An antibody Fv against replication protein RepA

A glutamate on a strand, close to exposed isoleucine and valine side chains, marked this site on replication protein RepA from a Candidatus Aenigmatarchaeota archaeon. The target sequence may represent one domain of the protein. All structures and binding effects here were computed, and would need experiments to confirm them.

Target: MFALRYIPKKISEINSKTDSRIAIVGKVIEQGENSFVLEDDSGKVEIESEEEVELNKTVRVFCSLTENQLKADIVQSLNGFDLNLFNKVKELYNKAGV

Starting Fv: VH: QVQLQETGGGLVQPGASMKLSCKASGFSLDDYNLYWVRQRPGQGLEWVAWIDFGDGETDYNDKVKGRATITRDTSSNTAYLQMSSLTSEDTAVYYCARGRLFWAYWGQGTTVTVSS VL: DIVLTQTPLTLPVSPGQRATISCRASQSLQSGMLSLLQWYQQKPGQPPKLLVYWASKLQSGVPARFSGSGSGTDFTLTIHPVEPEDFATYFCQQTYSSSVTFGGGTKLEIK

Folding the sequences together gives this model.
């Protein structure tokens, strides 16, 4: 029995042929009837969801890729999370070689 | 009941100005863009301008830059389009629409006729 | 600006038959897995009515005889079977760019 793992990805890195469980961080920029659109600095993607999400909020979405569609398993609100600061800290760590 | 309602159309002299209004009822514009689109007689749809109701950012079709201004009043849930130096090329039905990546809500349109 | 080219300009069909309308974009409308292409119906004296968004999603209240497909630069609206109320003009729209553009329209006419 294997535990479920979600691989962090940028939207541009999603491969519908090989990916099965991914985690995406982004801003909710649109709400469809049974889906929403998530945007990061690399693109936009539609994610199917049974629950509505709030527009303009930054979220982490744990997705299953089924039938060439992303489906939200978990939507985690990142209230108070500064994505620009997070990316800046990440760049500093990469620069230091850690 | 949700709707968008355009007002302010009518007959206008060449060289004059106009101000159109788009009022939303039954829903909020706060997290959306408000778009103005026009349709000349017997022709297709042409985007004119939009305004982000959240932060007030705007953009304009190049054909109207310099003579068009889109504004918003968040307290009254209303957008405005002002255009100056009108010509016969500006004769059209003007629609407003609310949306972002697709536009589900459209007004009924208001007709502007530029003729002497 | 992104140019949307619709074909045909006029499409005569009989009720009960299939109508197929094409929209071709001057550049890809794909952002990630999202196709930012919509279809609208317009009848004389009325505003456009949203039928399909993001290439293939059917808007609430739109009959299942309407469907959209395509990705990248090539998109199709299909109506099957055509009903008498479907004789109208159809426009595609891209929202990939903040400078939104529409196709020139396809008039569906009774044959």
């Amino acid at each position: 029995m294997f535990a479920l793992r979600y691989i962090p990805k940028k939207i541009s890195e999603i491969n519908s042929k090989t990916d099965s469980r991914i985690a995406i961080v982004g801003k909710v920029i649109e709400q469809g009837e049974n889906s929403f659109v998530l945007e990061d600095d690399s693109g936009k993607v539609e994610i199917e969801s049974e629950e509505e999400v709030e527009l303009n909020k930054t979220v982490r979405v744990f997705c299953s890729l089924t039938e060439n569609q992303l489906k939200a398993d978990i939507v985690q609100s990142l209230n108070g999370f500064d994505l620009n600061l997070f990316n800046k800290v990440k760049e500093l760590y990469n620069k230091a070689g850690v | 009941q949700v709707q968008l309602q355009e007002t302010g159309g009518g007959l206008v002299q060449p060289g004059a100005s106009m101000k159109l209004s788009c009022k939303a009822s039954g829903f909020s514009l706060d997290d959306y863009n408000l778009y103005w689109v026009r349709q000349r007689p017997g022709q297709g749809l042409e985007w004119v301008a939009w305004i982000d109701f959240g932060d007030g950012e705007t953009d304009y079709n190049d054909k109207v830059k310099g003579r068009a201004t889109i504004t918003r009043d968040t307290s009254s849930n209303t957008a405005y389009l002002q255009m100056s130096s009108l010509t016969s090329e500006d004769t059209a039905v003007y629609y407003c629409a609310r949306g972002r990546l697709f536009w589900a809500y459209w007004g009924q349109g208001t007709t502007v006729t530029v003729s002497s | 600006d992104i140019v949307l080219t619709q074909t045909p300009l006029t499409l005569p069909v009989s009720p009960g038959q299939r109508a197929t309308i094409s929209c071709r974009a001057s550049q890809s409308l794909q952002s990630g897995m999202l196709s930012l292409l919509q279809w609208y119906q317009q009848k004389p004296g009325q505003p456009p009515k949203l039928l399909v968004y993001w290439a293939s999603k059917l808007q609430s209240g739109v009959p299942a005889r309407f469907s959209g497909s395509g990705s990248g630069t090539d998109f199709t609206l299909t109506i099957h079977p055509v009903e008498p109320e479907d004789f109208a003009t159809y426009f595609c729209q891209q929202t990939y760019s903040s400078s939104v553009t529409f196709g020139g329209g396809t008039k569906l006419e009774i044959k």

Numbering is sequential along each chain. Binder residues carry VH or VL, and all others belong to RepA. Each variant was compared with the template, the best design up to that point.

The first variant was VH L101Y + VL S60Y. VH Leu101, in CDR-H3, packed against Ile29, Glu30 and Val37 and hydrogen-bonded to Glu30 through its backbone, while VL Ser60 grazed Glu33. Predicted affinity decreased sharply relative to the template. No reliable pose emerged, though tyrosine may have been too bulky for the leucine's place.

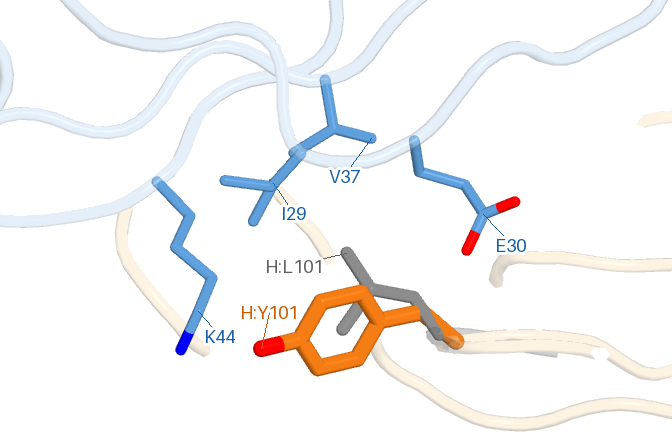
VH L101Y near Ile29, Glu30, Val37 and Lys44, with the old side chain gray, the new one orange and target residues blue. Only one of the repeated predictions is pictured each time, with dashes for its possible hydrogen bonds; the description keeps to bonds found in a majority of the models.

VH L101R + VL S31N replaced the same leucine and a CDR-L1 serine that lay against Lys44 and hydrogen-bonded to its backbone. The verdict was a large predicted destabilization of binding. The complex could not be modelled with confidence; a charged arginine would plausibly suit Ile29 and Val37 poorly.

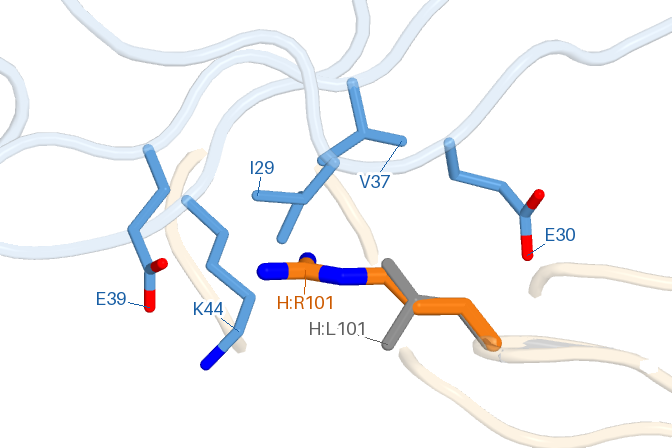
VH L101R, overlaid on the template's pose, near Ile29, Glu30, Val37 and Lys44.

In VL Y53H + K57Y, the original framework tyrosine rested on RepA Gly32 and hydrogen-bonded to the Glu33 backbone, and the CDR-L2 lysine formed a salt bridge with Glu46. Our calculations indicated that the pair strongly disfavored complex formation. The pose was uncertain, and losing either polar link could have contributed.

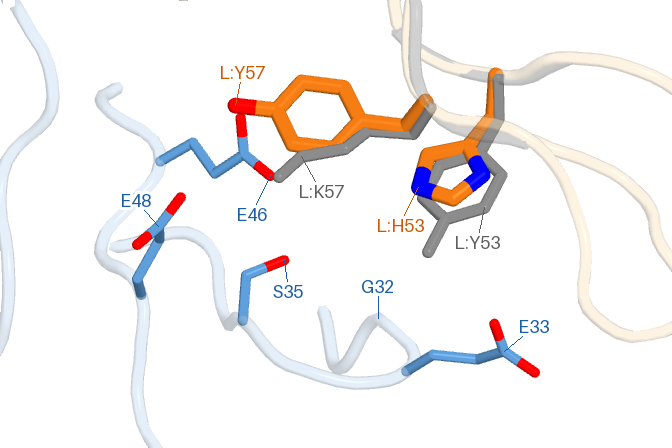
VL Y53H + K57Y, overlaid on the template's pose, near RepA Gly32, Glu33, Glu46 and Glu48.

VL L34W + W54L exchanged a leucine touching Val37 and a tryptophan covering Glu30, Gly32, Val37 and Glu46 of RepA. With these introduced, predicted affinity fell steeply. No dependable pose was found, but the swap suggested that the placement of the large ring mattered more than overall hydrophobicity.

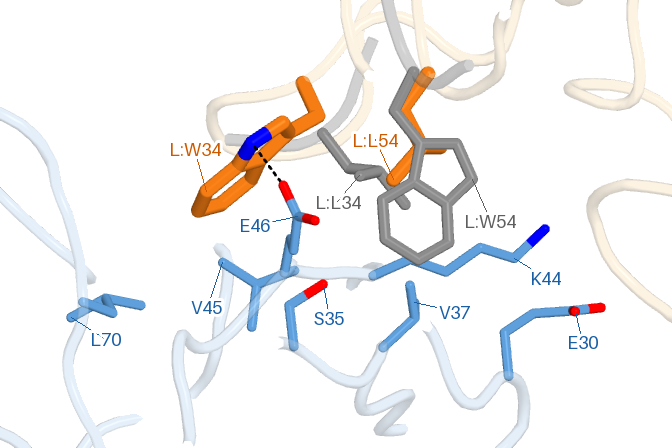
VL L34W + W54L near Glu30, Val37, Lys44 and Glu46.

VL G32T changed a CDR-L1 glycine whose backbone hydrogen-bonded to that of Lys44. Modelled affinity increased over the template. The threonine packed against Ile11, Ile14 and Val45, while the backbone bond and the contact of VL Met33 with Val45 were lost. A small branched side chain probably filled hydrophobic space that glycine left empty. This variant became the template.

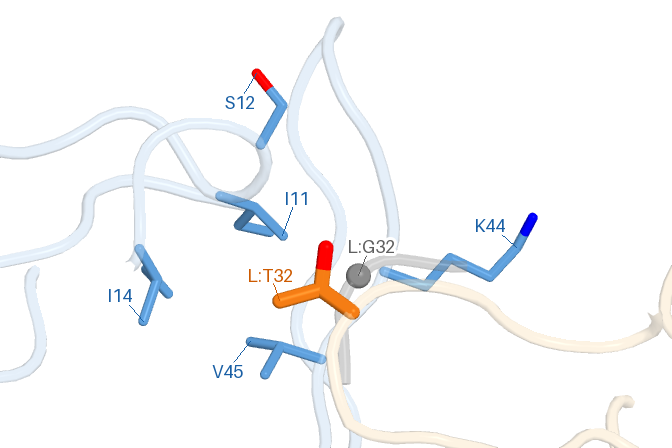
VL G32T near Ile11, Ile14, Lys44 and Val45.

VH Y32I + L101Y altered a CDR-H1 tyrosine resting on Leu55, along with the leucine over Ile29 and Val37. The pair was predicted to be highly destabilizing for binding. Again no trustworthy pose resulted. VH Tyr101 had now fared badly with different partners, which cast suspicion on it without isolating its effect.

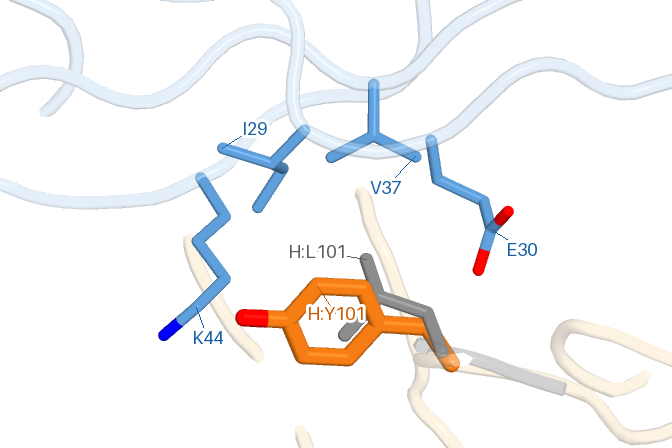
VH L101Y near Ile29, Glu30, Val37 and Lys44.

VH D31I + VL S31K replaced an aspartate that touched Leu55 and hydrogen-bonded to Asn56, and the serine bonded to the Lys44 backbone. Calculations indicated that this disfavored complex formation. The isoleucine kept only the Leu55 contact, and the new lysine put its positive charge beside Lys44. Lost hydrogen bonds and repulsion were both plausible costs.

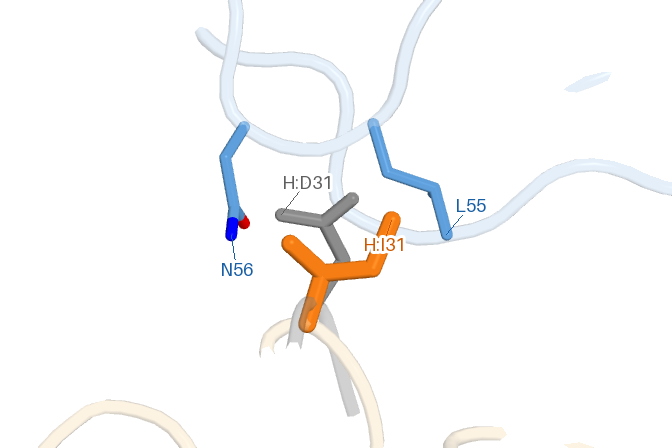
VH D31I beside Leu55 and Asn56.

VL L34I + Y53Q changed the leucine on Val37 and the tyrosine on RepA Gly32 and Glu33. With both in place, computed affinity fell. The isoleucine touched Glu46 instead of Val37, and the glutamine found no lasting contact. VL Met33 regained Val45, apparently too little to compensate.

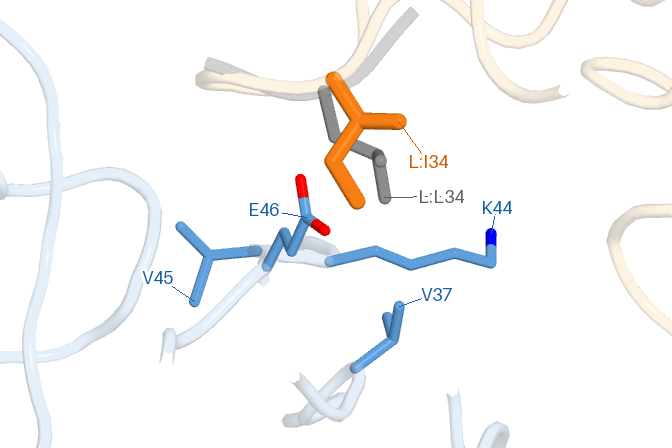
VL L34I near Val37, Lys44, Val45 and Glu46.

In VH F102K + VL K57R, the CDR-H3 phenylalanine had packed against RepA Glu30 and Gly32, and the lysine by now formed salt bridges with Glu46 and Glu48. Against the template, predicted affinity increased. VH Lys102 lay along Glu30, bonded to it through the backbone, and hydrogen-bonded to the Gln31 backbone. VL Arg57 kept the salt bridges, and VL Leu34 gained Val45. Lysine may have suited this acidic edge better than a ring, although neither change was tested alone. Both were carried forward.

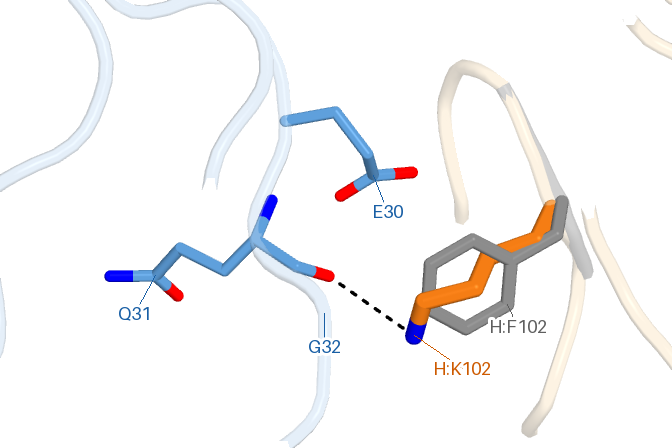
VH F102K beside RepA Glu30, Gln31 and Gly32.

VH L101K + VL Y96W replaced the leucine, which now also reached Lys44, and a CDR-L3 tyrosine that only brushed Lys44. The computed verdict was severe destabilization of binding. The pose could not be established, but lysine, like arginine, would have brought charge onto a hydrophobic patch next to Lys44.

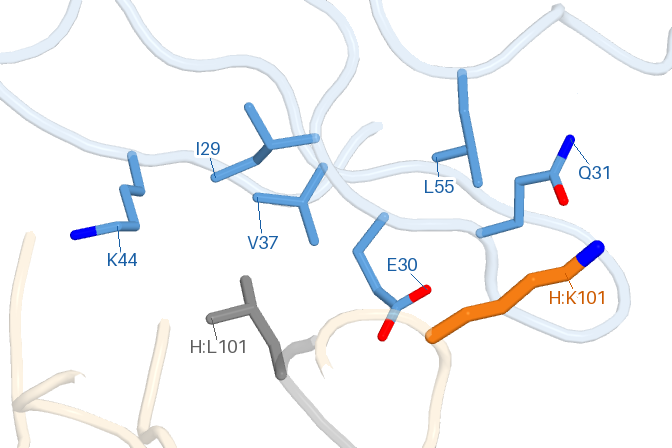
VH L101K, overlaid on the template's pose, near Ile29, Glu30, Val37 and Lys44.

VH Y32D + VL S31Q changed the tyrosine on Leu55 and the serine bonded to Lys44. The modelling indicated that complex formation was disfavored. The new aspartate made no stable contact, and VH Asp31 also left Leu55. The glutamine touched Lys44 without the serine's hydrogen bond, though VL Thr32 gained a backbone bond there. Uncovering Leu55 was a likely cost.

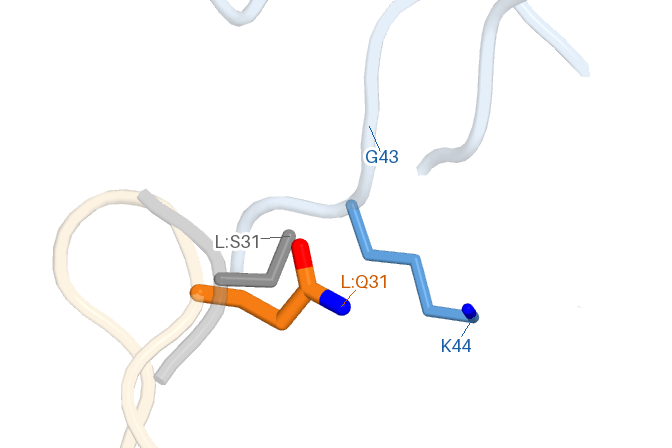
VL S31Q beside Gly43 and Lys44.

VH D31N + VL Y96F modified the aspartate at Leu55 and Asn56 and the tyrosine at the fringe of Lys44. With these introduced, predicted affinity held steady. Asparagine preserved the aspartate's contacts, and phenylalanine remained marginal, suggesting that neither the charge nor the hydroxyl was essential. The template was retained.

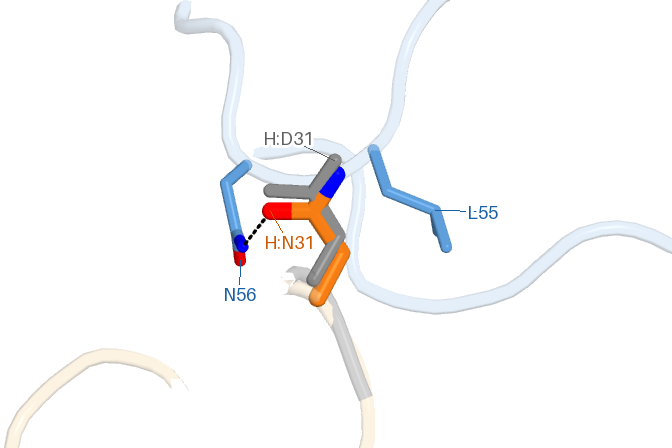
VH D31N beside Leu55 and Asn56.

VH R100W + VL W54F replaced a CDR-H3 arginine hydrogen-bonded to Asn56 and the tryptophan spanning Glu30 to Glu46. Modelled affinity decreased greatly from that of the template. VH Trp100 packed against Lys27, Ile29 and Asn56, but VL Phe54 retained only Val37. VH Asp30 and VH Asp52 gained polar contacts, while VH Asp31 lost Leu55 and Asn56, and VH Lys102 lost Gln31. The smaller VL ring and the rearranged VH contacts could each have been responsible.

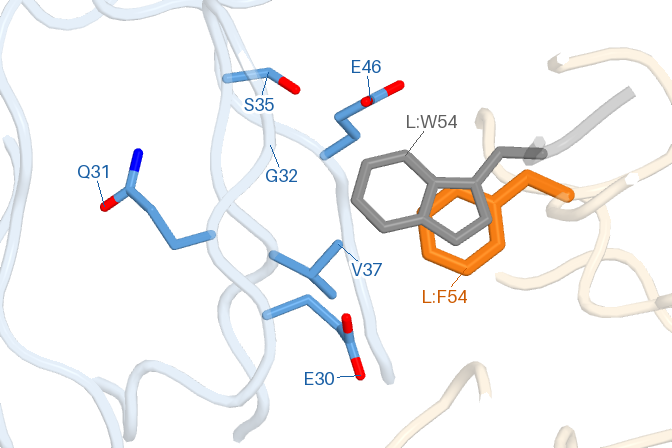
VL W54F near RepA Glu30, Gly32, Val37 and Glu46.

VH L34I + VL R57H changed a CDR-H1 leucine with no persistent target contact and the arginine paired with Glu46 and Glu48. The pair was predicted to stabilize binding. The isoleucine likewise stayed off the target, while histidine gave up the salt bridges to pack against Glu46 and hydrogen-bond to it. A compact polar ring may have fitted better, but an indirect VH effect could not be excluded. This became the template.

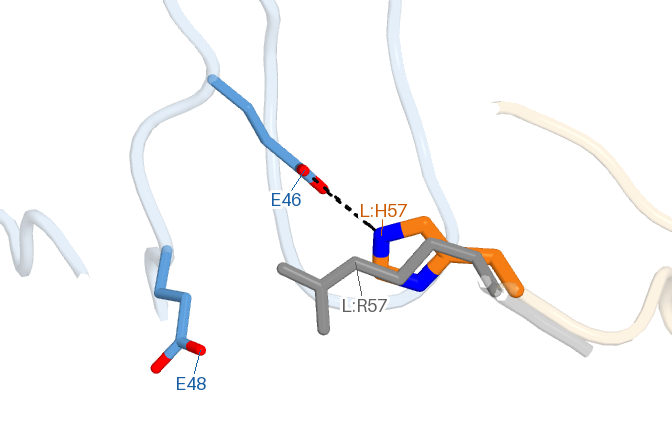
VL R57H beside Glu46 and Glu48.

VH D31M + VL L34D replaced the aspartate, now bonded to Asn56 through side chain and backbone, and the leucine against Val37, Lys44 and Val45. Our calculations indicated that complex formation was heavily disfavored. No credible pose was obtained. The changes had removed a polar partner for Asn56 and put charge near valines, either of which could be costly.

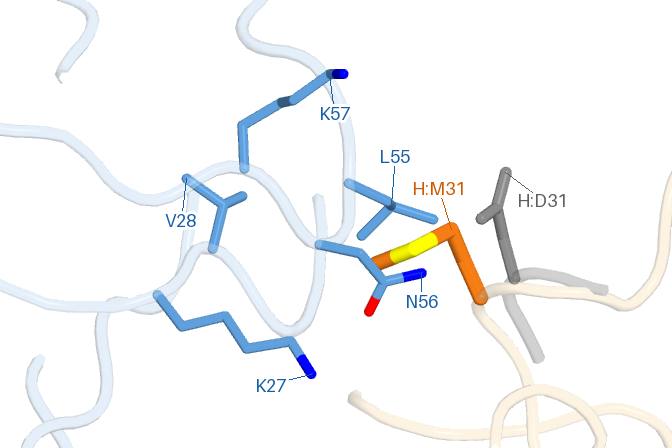
VH D31M, overlaid on the template's pose, near Lys27, Leu55 and Asn56.

VL H57M changed only the histidine that packed against and hydrogen-bonded to Glu46. With methionine introduced, predicted affinity fell. It scarcely reached Glu46, and VH Arg100 lost a backbone bond to Glu30, although VH Phe53 gained contact with Asn56. This supported a role for a polar partner to Glu46.

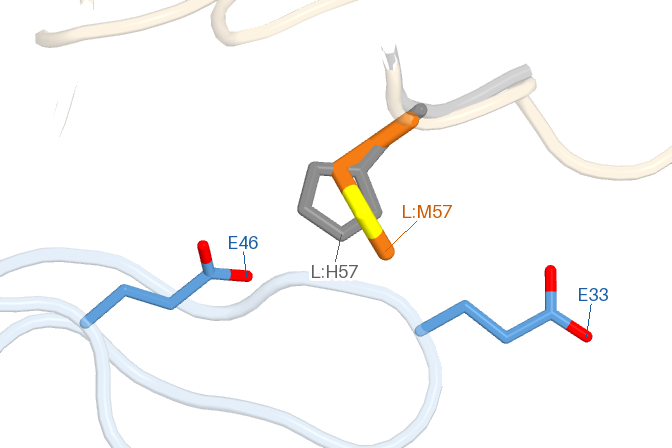
VL H57M near Glu33 and Glu46.

The best design overall carried VH L34I + F102K and VL G32T + K57H. It had a confidently modelled interface and was predicted to bind far better than the starting Fv.

Final Fv: VH: QVQLQETGGGLVQPGASMKLSCKASGFSLDDYNIYWVRQRPGQGLEWVAWIDFGDGETDYNDKVKGRATITRDTSSNTAYLQMSSLTSEDTAVYYCARGRLKWAYWGQGTTVTVSS VL: DIVLTQTPLTLPVSPGQRATISCRASQSLQSTMLSLLQWYQQKPGQPPKLLVYWASHLQSGVPARFSGSGSGTDFTLTIHPVEPEDFATYFCQQTYSSSVTFGGGTKLEIK

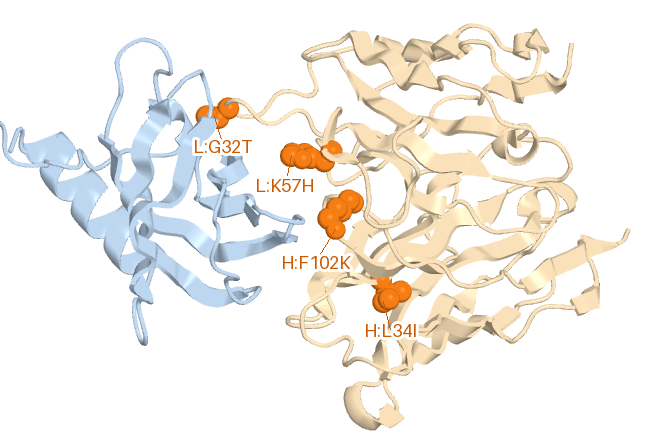
The final complex, with RepA pale blue, the Fv pale orange and side chains that differ from the start as orange spheres.

The predictions favored a hydrophobic core of VH Leu101, VL Leu34 and VL Trp54 around Val37, extended by a small branched residue at VL 32 toward Ile11, Ile14 and Val45. VH Tyr32 covered Leu55, and VL Met33 lay against Leu65, Asn68 and Leu70. Around these, the preference was for hydrogen bonding: aspartate or asparagine at VH 31 and arginine at VH 100 for Asn56, lysine at VH 102 for Glu30 and Gln31, serine at VL 31 for Lys44, tyrosine at VL 53 for Glu33, and histidine at VL 57 for Glu46.

The predictions argued against bulky rings or charge at VH 101 and VL 34, smaller residues at VL 54, positive charge beside Lys44, and nonpolar replacements at VH 31 or VL 57. Most of this evidence came from paired changes, and only VL G32T and VL H57M were tested alone.